Researcher: The target is 2,5-diamino-6-ribosylamino-4(3H)-pyrimidinone 5'-phosphate reductase from Methanomicrobia.

Target sequence: MVGIGTVLSDDPSLTVKSEEFRKERRDTGKDENPIRIVADSLARTPVDADILMKGAGRRVILVSGSAPGVRLDGLREAGAEIVVTGEHRVDLVSALGRLYEMGVRRLMVEGGGSLNWSLLSHGLVDTVYVYVGNIILGGGSSPTLADGTGFSGIDGACQLELISLEQMDKGFVVEWQVK

Starting minibinder: METAKEIIERFLSLFYKWVRERVEEKYGPPENPADTVGLEMDVDNMKLSGIFIHILLFIYIKN

Modeller: All structures and binding changes here are computed, and none has been confirmed by measurement.

Researcher: The first candidate is Asn45Ala. This binder loop residue touches target Asp10 and hydrogen-bonds to the backbone of Asp11. What happens?

Modeller: It is predicted to be neutral, so the starting design remains our template. Alanine keeps the Asp10 contact without the hydrogen bond, suggesting that bond contributes little.

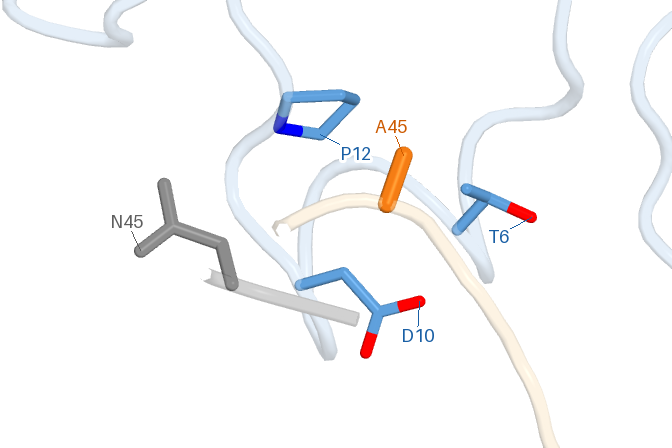
Asn45Ala near target Thr6, Asp10 and Pro12, with the old side chain gray, the new one orange and target residues blue. These views use one predicted model apiece and draw its polar contacts as dashes; the text counts only contacts that most of the models share.

Researcher: What about Lys47Arg? The loop lysine's backbone hydrogen-bonds to target Asp10.

Modeller: Predicted affinity holds steady, and the template stays. Arginine keeps that bond, adding a salt bridge to Asp10 and a hydrogen bond to target Ser9. These may only replace interactions with water.

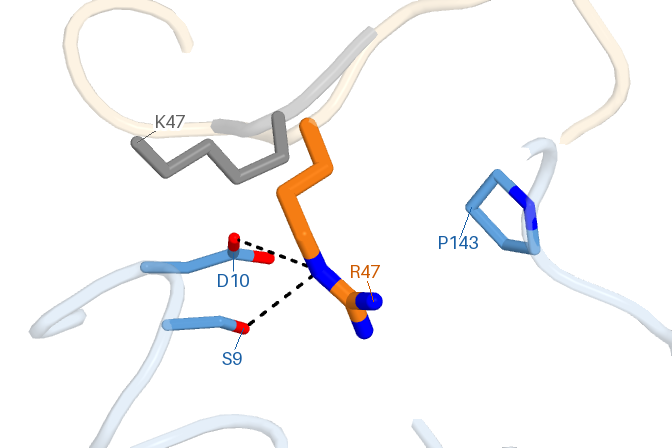
Lys47Arg near target Ser9, Asp10 and Pro143.

Researcher: And Gly38Ile? The loop glycine only grazes target Thr15, Val16 and Phe21.

Modeller: It comes out level in the prediction and is set aside. Isoleucine reaches target Met108, but binder Tyr16 and Pro33 lose contacts, possibly cancelling any gain.

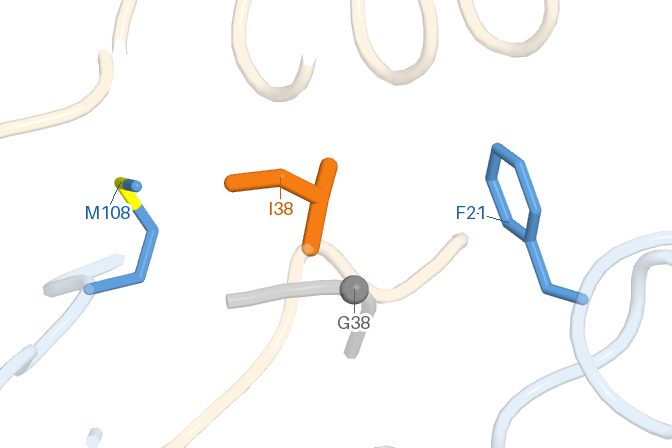
Gly38Ile near target Phe21 and Met108.

Researcher: Phe58Met changes the binder's strand. The ring lies against target Arg106, Met108, Thr127 and Tyr129, while the backbone pairs with Asp126 and Thr127.

Modeller: No affinity change is expected, so phenylalanine stays. Methionine retains the backbone pairing and the side-chain contacts except Thr127. An aromatic ring seems dispensable here.

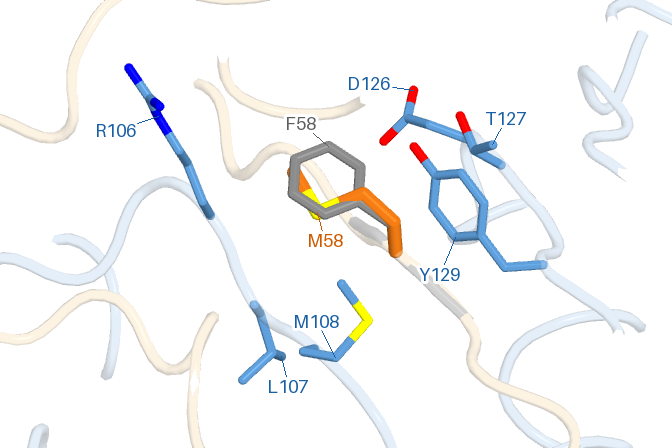
Phe58Met among target Arg106, Met108, Thr127 and Tyr129.

Researcher: How does Ala34Met fare? This loop alanine rests against target Ile35 and Val104.

Modeller: The prediction is a tie, leaving the template unchanged. Methionine additionally reaches target Arg58 and Gly103, so there is room, but filling it apparently earns little.

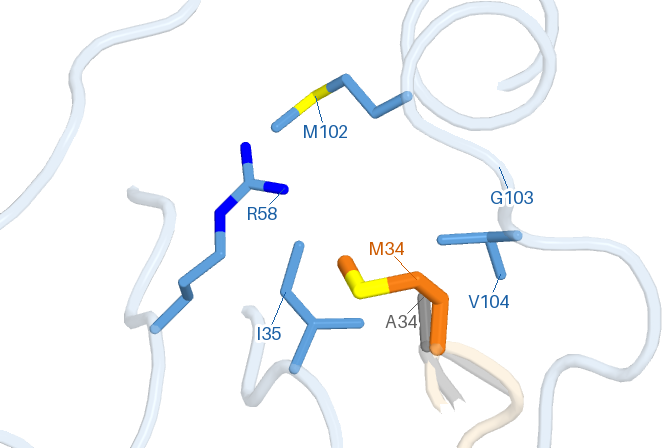
Ala34Met near target Ile35, Arg58, Gly103 and Val104.

Researcher: Consider Ile51Leu, where the loop isoleucine just brushes target Val132, Gly133, Ile135 and Ile136.

Modeller: That substitution is predicted to be neutral and isn't kept. Leucine settles against Val132, but the similarly sized hydrophobic side chains probably serve equally well.

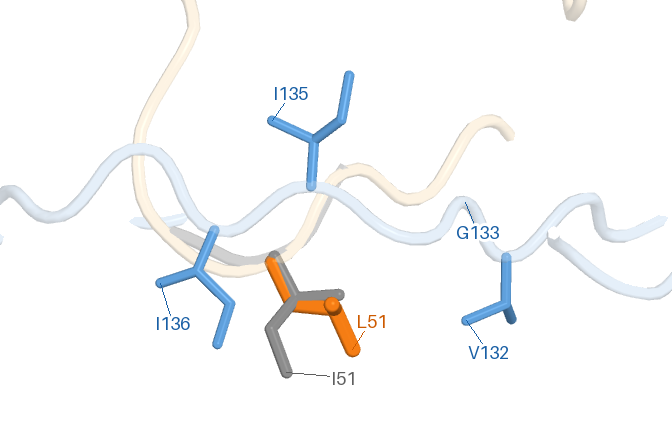
Ile51Leu near target Val132, Gly133, Ile135 and Ile136.

Researcher: In the binder's helix, Val23 leans on target Tyr129. What does Val23Gln do?

Modeller: Predicted affinity is about the same, so valine remains. Glutamine hydrogen-bonds to Tyr129, perhaps an even trade for the nonpolar contact.

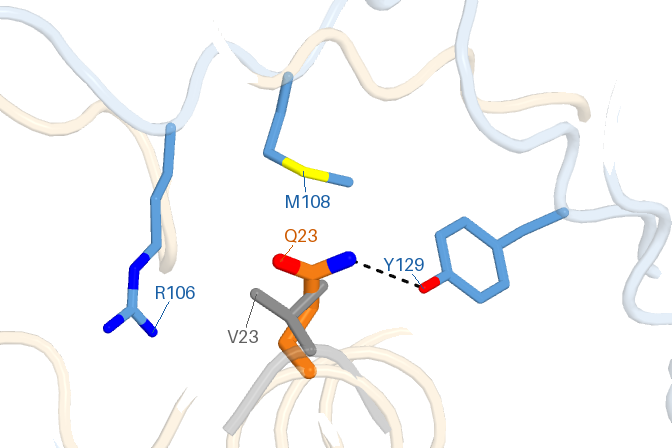
Val23Gln near target Arg106, Met108 and Tyr129.

Researcher: Lys26Glu reverses the charge of a helix residue that hydrogen-bonds to target Gln177.

Modeller: It comes out neither ahead nor behind in the prediction, and lysine stays. Glutamate loses the bond and sits near the similarly charged target Glu175. Those contacts don't explain why it is tolerated.

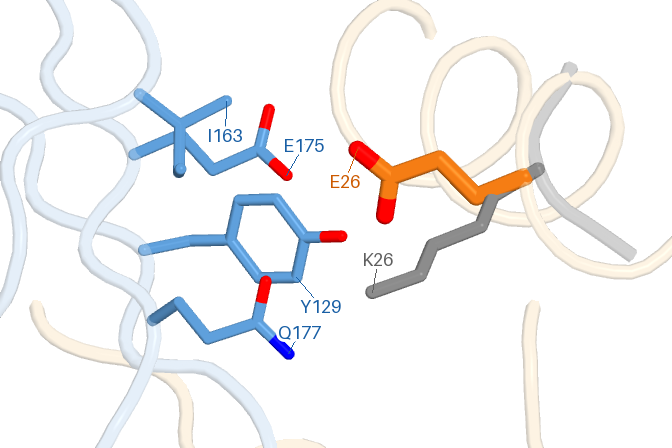
Lys26Glu near target Glu175 and Gln177.

Researcher: What about the reversal Glu24Arg? The binder's Glu24, also in the helix, has only marginal contact with target Arg106.

Modeller: Predicted affinity rises, and this candidate becomes the template. Arginine forms a salt bridge with the target's own Glu24. Binder Arg20 gives up that partner and hydrogen-bonds to target Ser18, while binder Val37 gains contact with target Met108. Replacing a negative charge with a positive one near the target's glutamate probably helps, though these rearrangements may contribute.

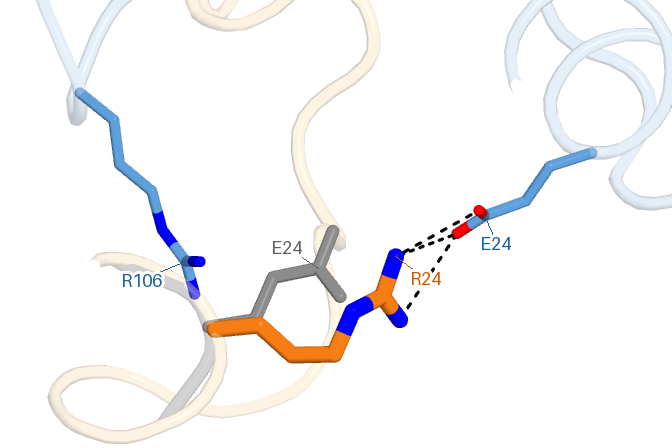
Binder Glu24Arg near target Glu24 and Arg106.

Researcher: On that template, how does Asn45Asp do? The asparagine now just contacts target Asp10.

Modeller: It is predicted to be neutral and isn't carried forward. Aspartate touches target Pro12 and lies near the negatively charged Asp50, while binder Asp42 loses its hydrogen bonds to target Ser13. Taken with the alanine result, this suggests position 45 matters little.

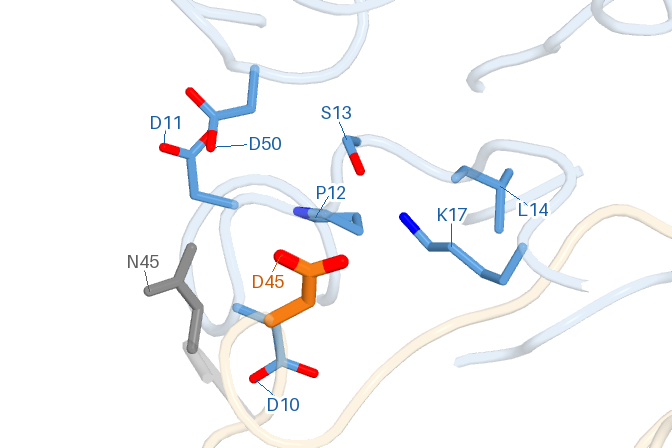
Asn45Asp near target Pro12, Ser13 and Asp50.

Researcher: Leu57Val shortens a strand residue touching target Val109, Asn116, Leu119, Val125 and Val128, with its backbone bonded to Val109.

Modeller: Affinity is expected to stay similar, so we keep leucine. Valine no longer reaches Leu119 or Val128 but preserves the backbone bond. Its good fit to strand geometry may offset the lost packing.

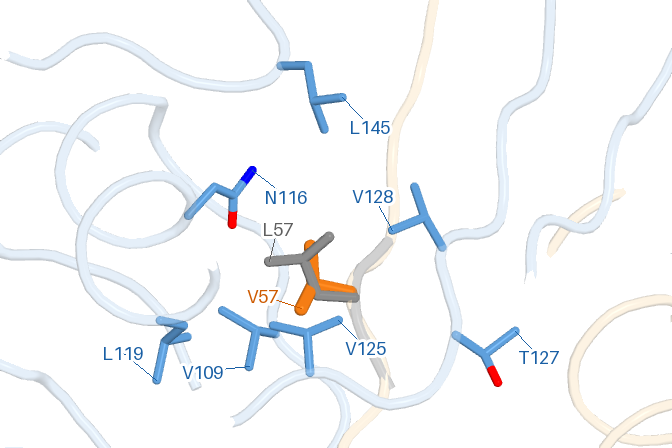
Leu57Val among target Val109, Asn116, Leu119, Val125 and Val128.

Researcher: And Ala34Leu, at the alanine beside target Ile35 and Val104?

Modeller: It finishes level with the template in the prediction and is dropped. Leucine keeps Ile35 and trades Val104 for Gly103. As with methionine, extra bulk seems accommodated but unrewarded.

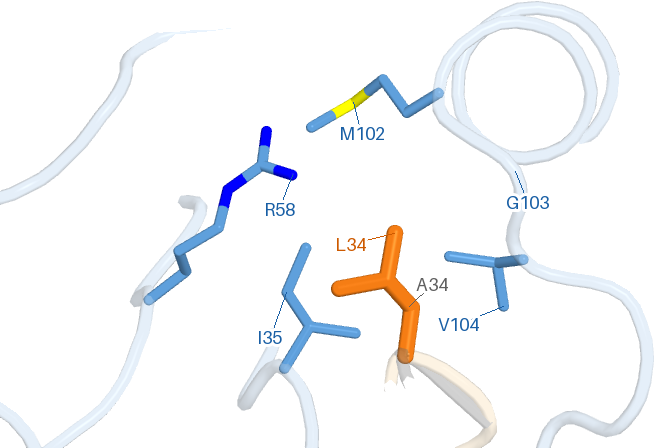
Ala34Leu near target Ile35, Gly103 and Val104.

Researcher: Phe58His puts a polar ring where phenylalanine meets target Arg106, Met108, Thr127 and Tyr129.

Modeller: Predicted affinity hardly moves, and the template stands. Like methionine, histidine loses side-chain contact with Thr127 but keeps the backbone bonds to Asp126 and Thr127. The strand pairing may matter more than side-chain identity.

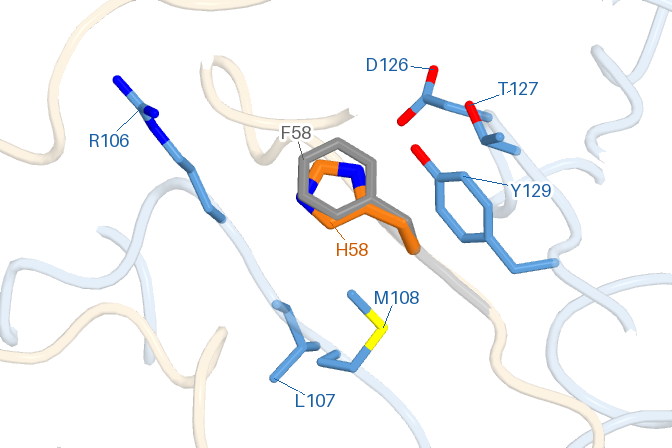
Phe58His near target Arg106, Met108, Asp126, Thr127 and Tyr129.

Researcher: What about Phe11Gln? This helix phenylalanine sits against target Tyr131, Gly133, Asn134, Ile135 and Asp169.

Modeller: It comes out far ahead in the prediction and becomes the template, retaining Glu24Arg. Glutamine gives up Gly133 and Ile135 but hydrogen-bonds to Tyr131, Asn134 and Asp169. Its amide can both donate and accept hydrogen bonds, so it probably satisfies polar groups that phenylalanine merely covered.

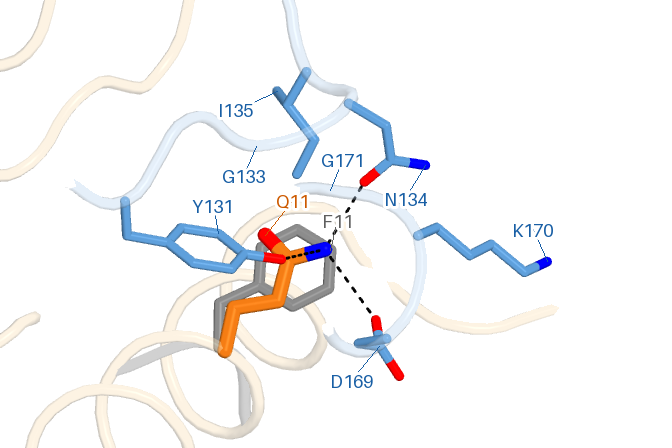
Phe11Gln among target Tyr131, Asn134, Ile135 and Asp169.

Researcher: And Trp18Tyr? In this template, the helix tryptophan contacts target Tyr129, Met168, Val173 and Glu175.

Modeller: It is expected to enhance affinity, and we keep it. Tyrosine loses Glu175, retains the other contacts and hydrogen-bonds to target Ser164. The smaller ring likely preserves the useful packing while its hydroxyl finds a polar partner.

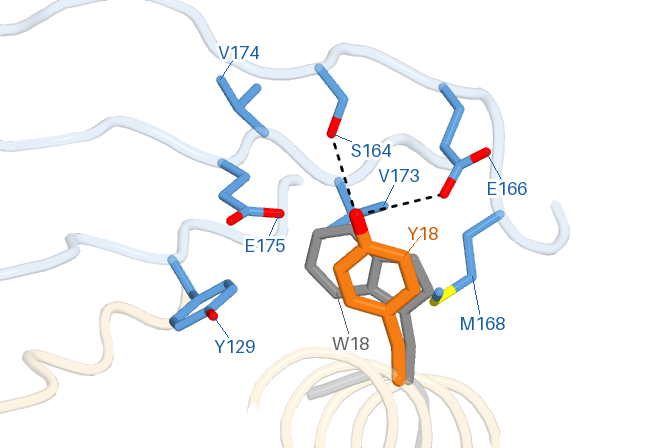
Trp18Tyr near target Tyr129, Ser164, Met168, Val173 and Glu175.

Researcher: Which design is best overall?

Modeller: Phe11Gln/Trp18Tyr/Glu24Arg, which is far ahead of the start in predicted affinity and has a confidently modelled interface.

Final sequence: METAKEIIERQLSLFYKYVRERVREKYGPPENPADTVGLEMDVDNMKLSGIFIHILLFIYIKN

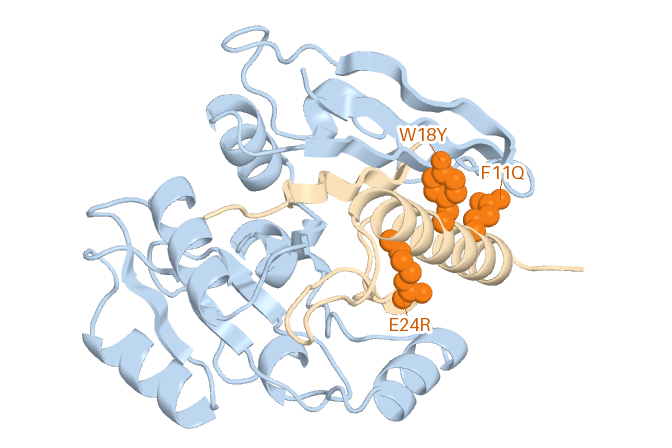
The final complex, with the target pale blue, the binder pale orange and the substituted side chains as orange spheres.

Researcher: So what does this target want from a binder?

Modeller: The predictions favor matching the helix to the target's polar groups. That means an amide at binder position 11 for target Tyr131, Asn134 and Asp169, a hydroxyl-bearing ring at 18 for Ser164 and its hydrophobic neighbors, and a positive charge at 24 for the target's Glu24.

The rest of the modelled interface relies on binder residues 52 to 61, whose backbone pairs with target strands while nonpolar side chains such as Leu57 and Ile59 fill hydrophobic patches. Binder Phe15 against target Tyr129 and Tyr131, and the binder's loop from 35 to 42, add further contact. Many of these positions were never varied, so their needs are inferred from structure alone.

The predictions argue against a purely hydrophobic ring at 11 or an acid at 24. They also give no reason to add bulk at 34 or 38, or to pursue extra polar contacts at 23 or 47.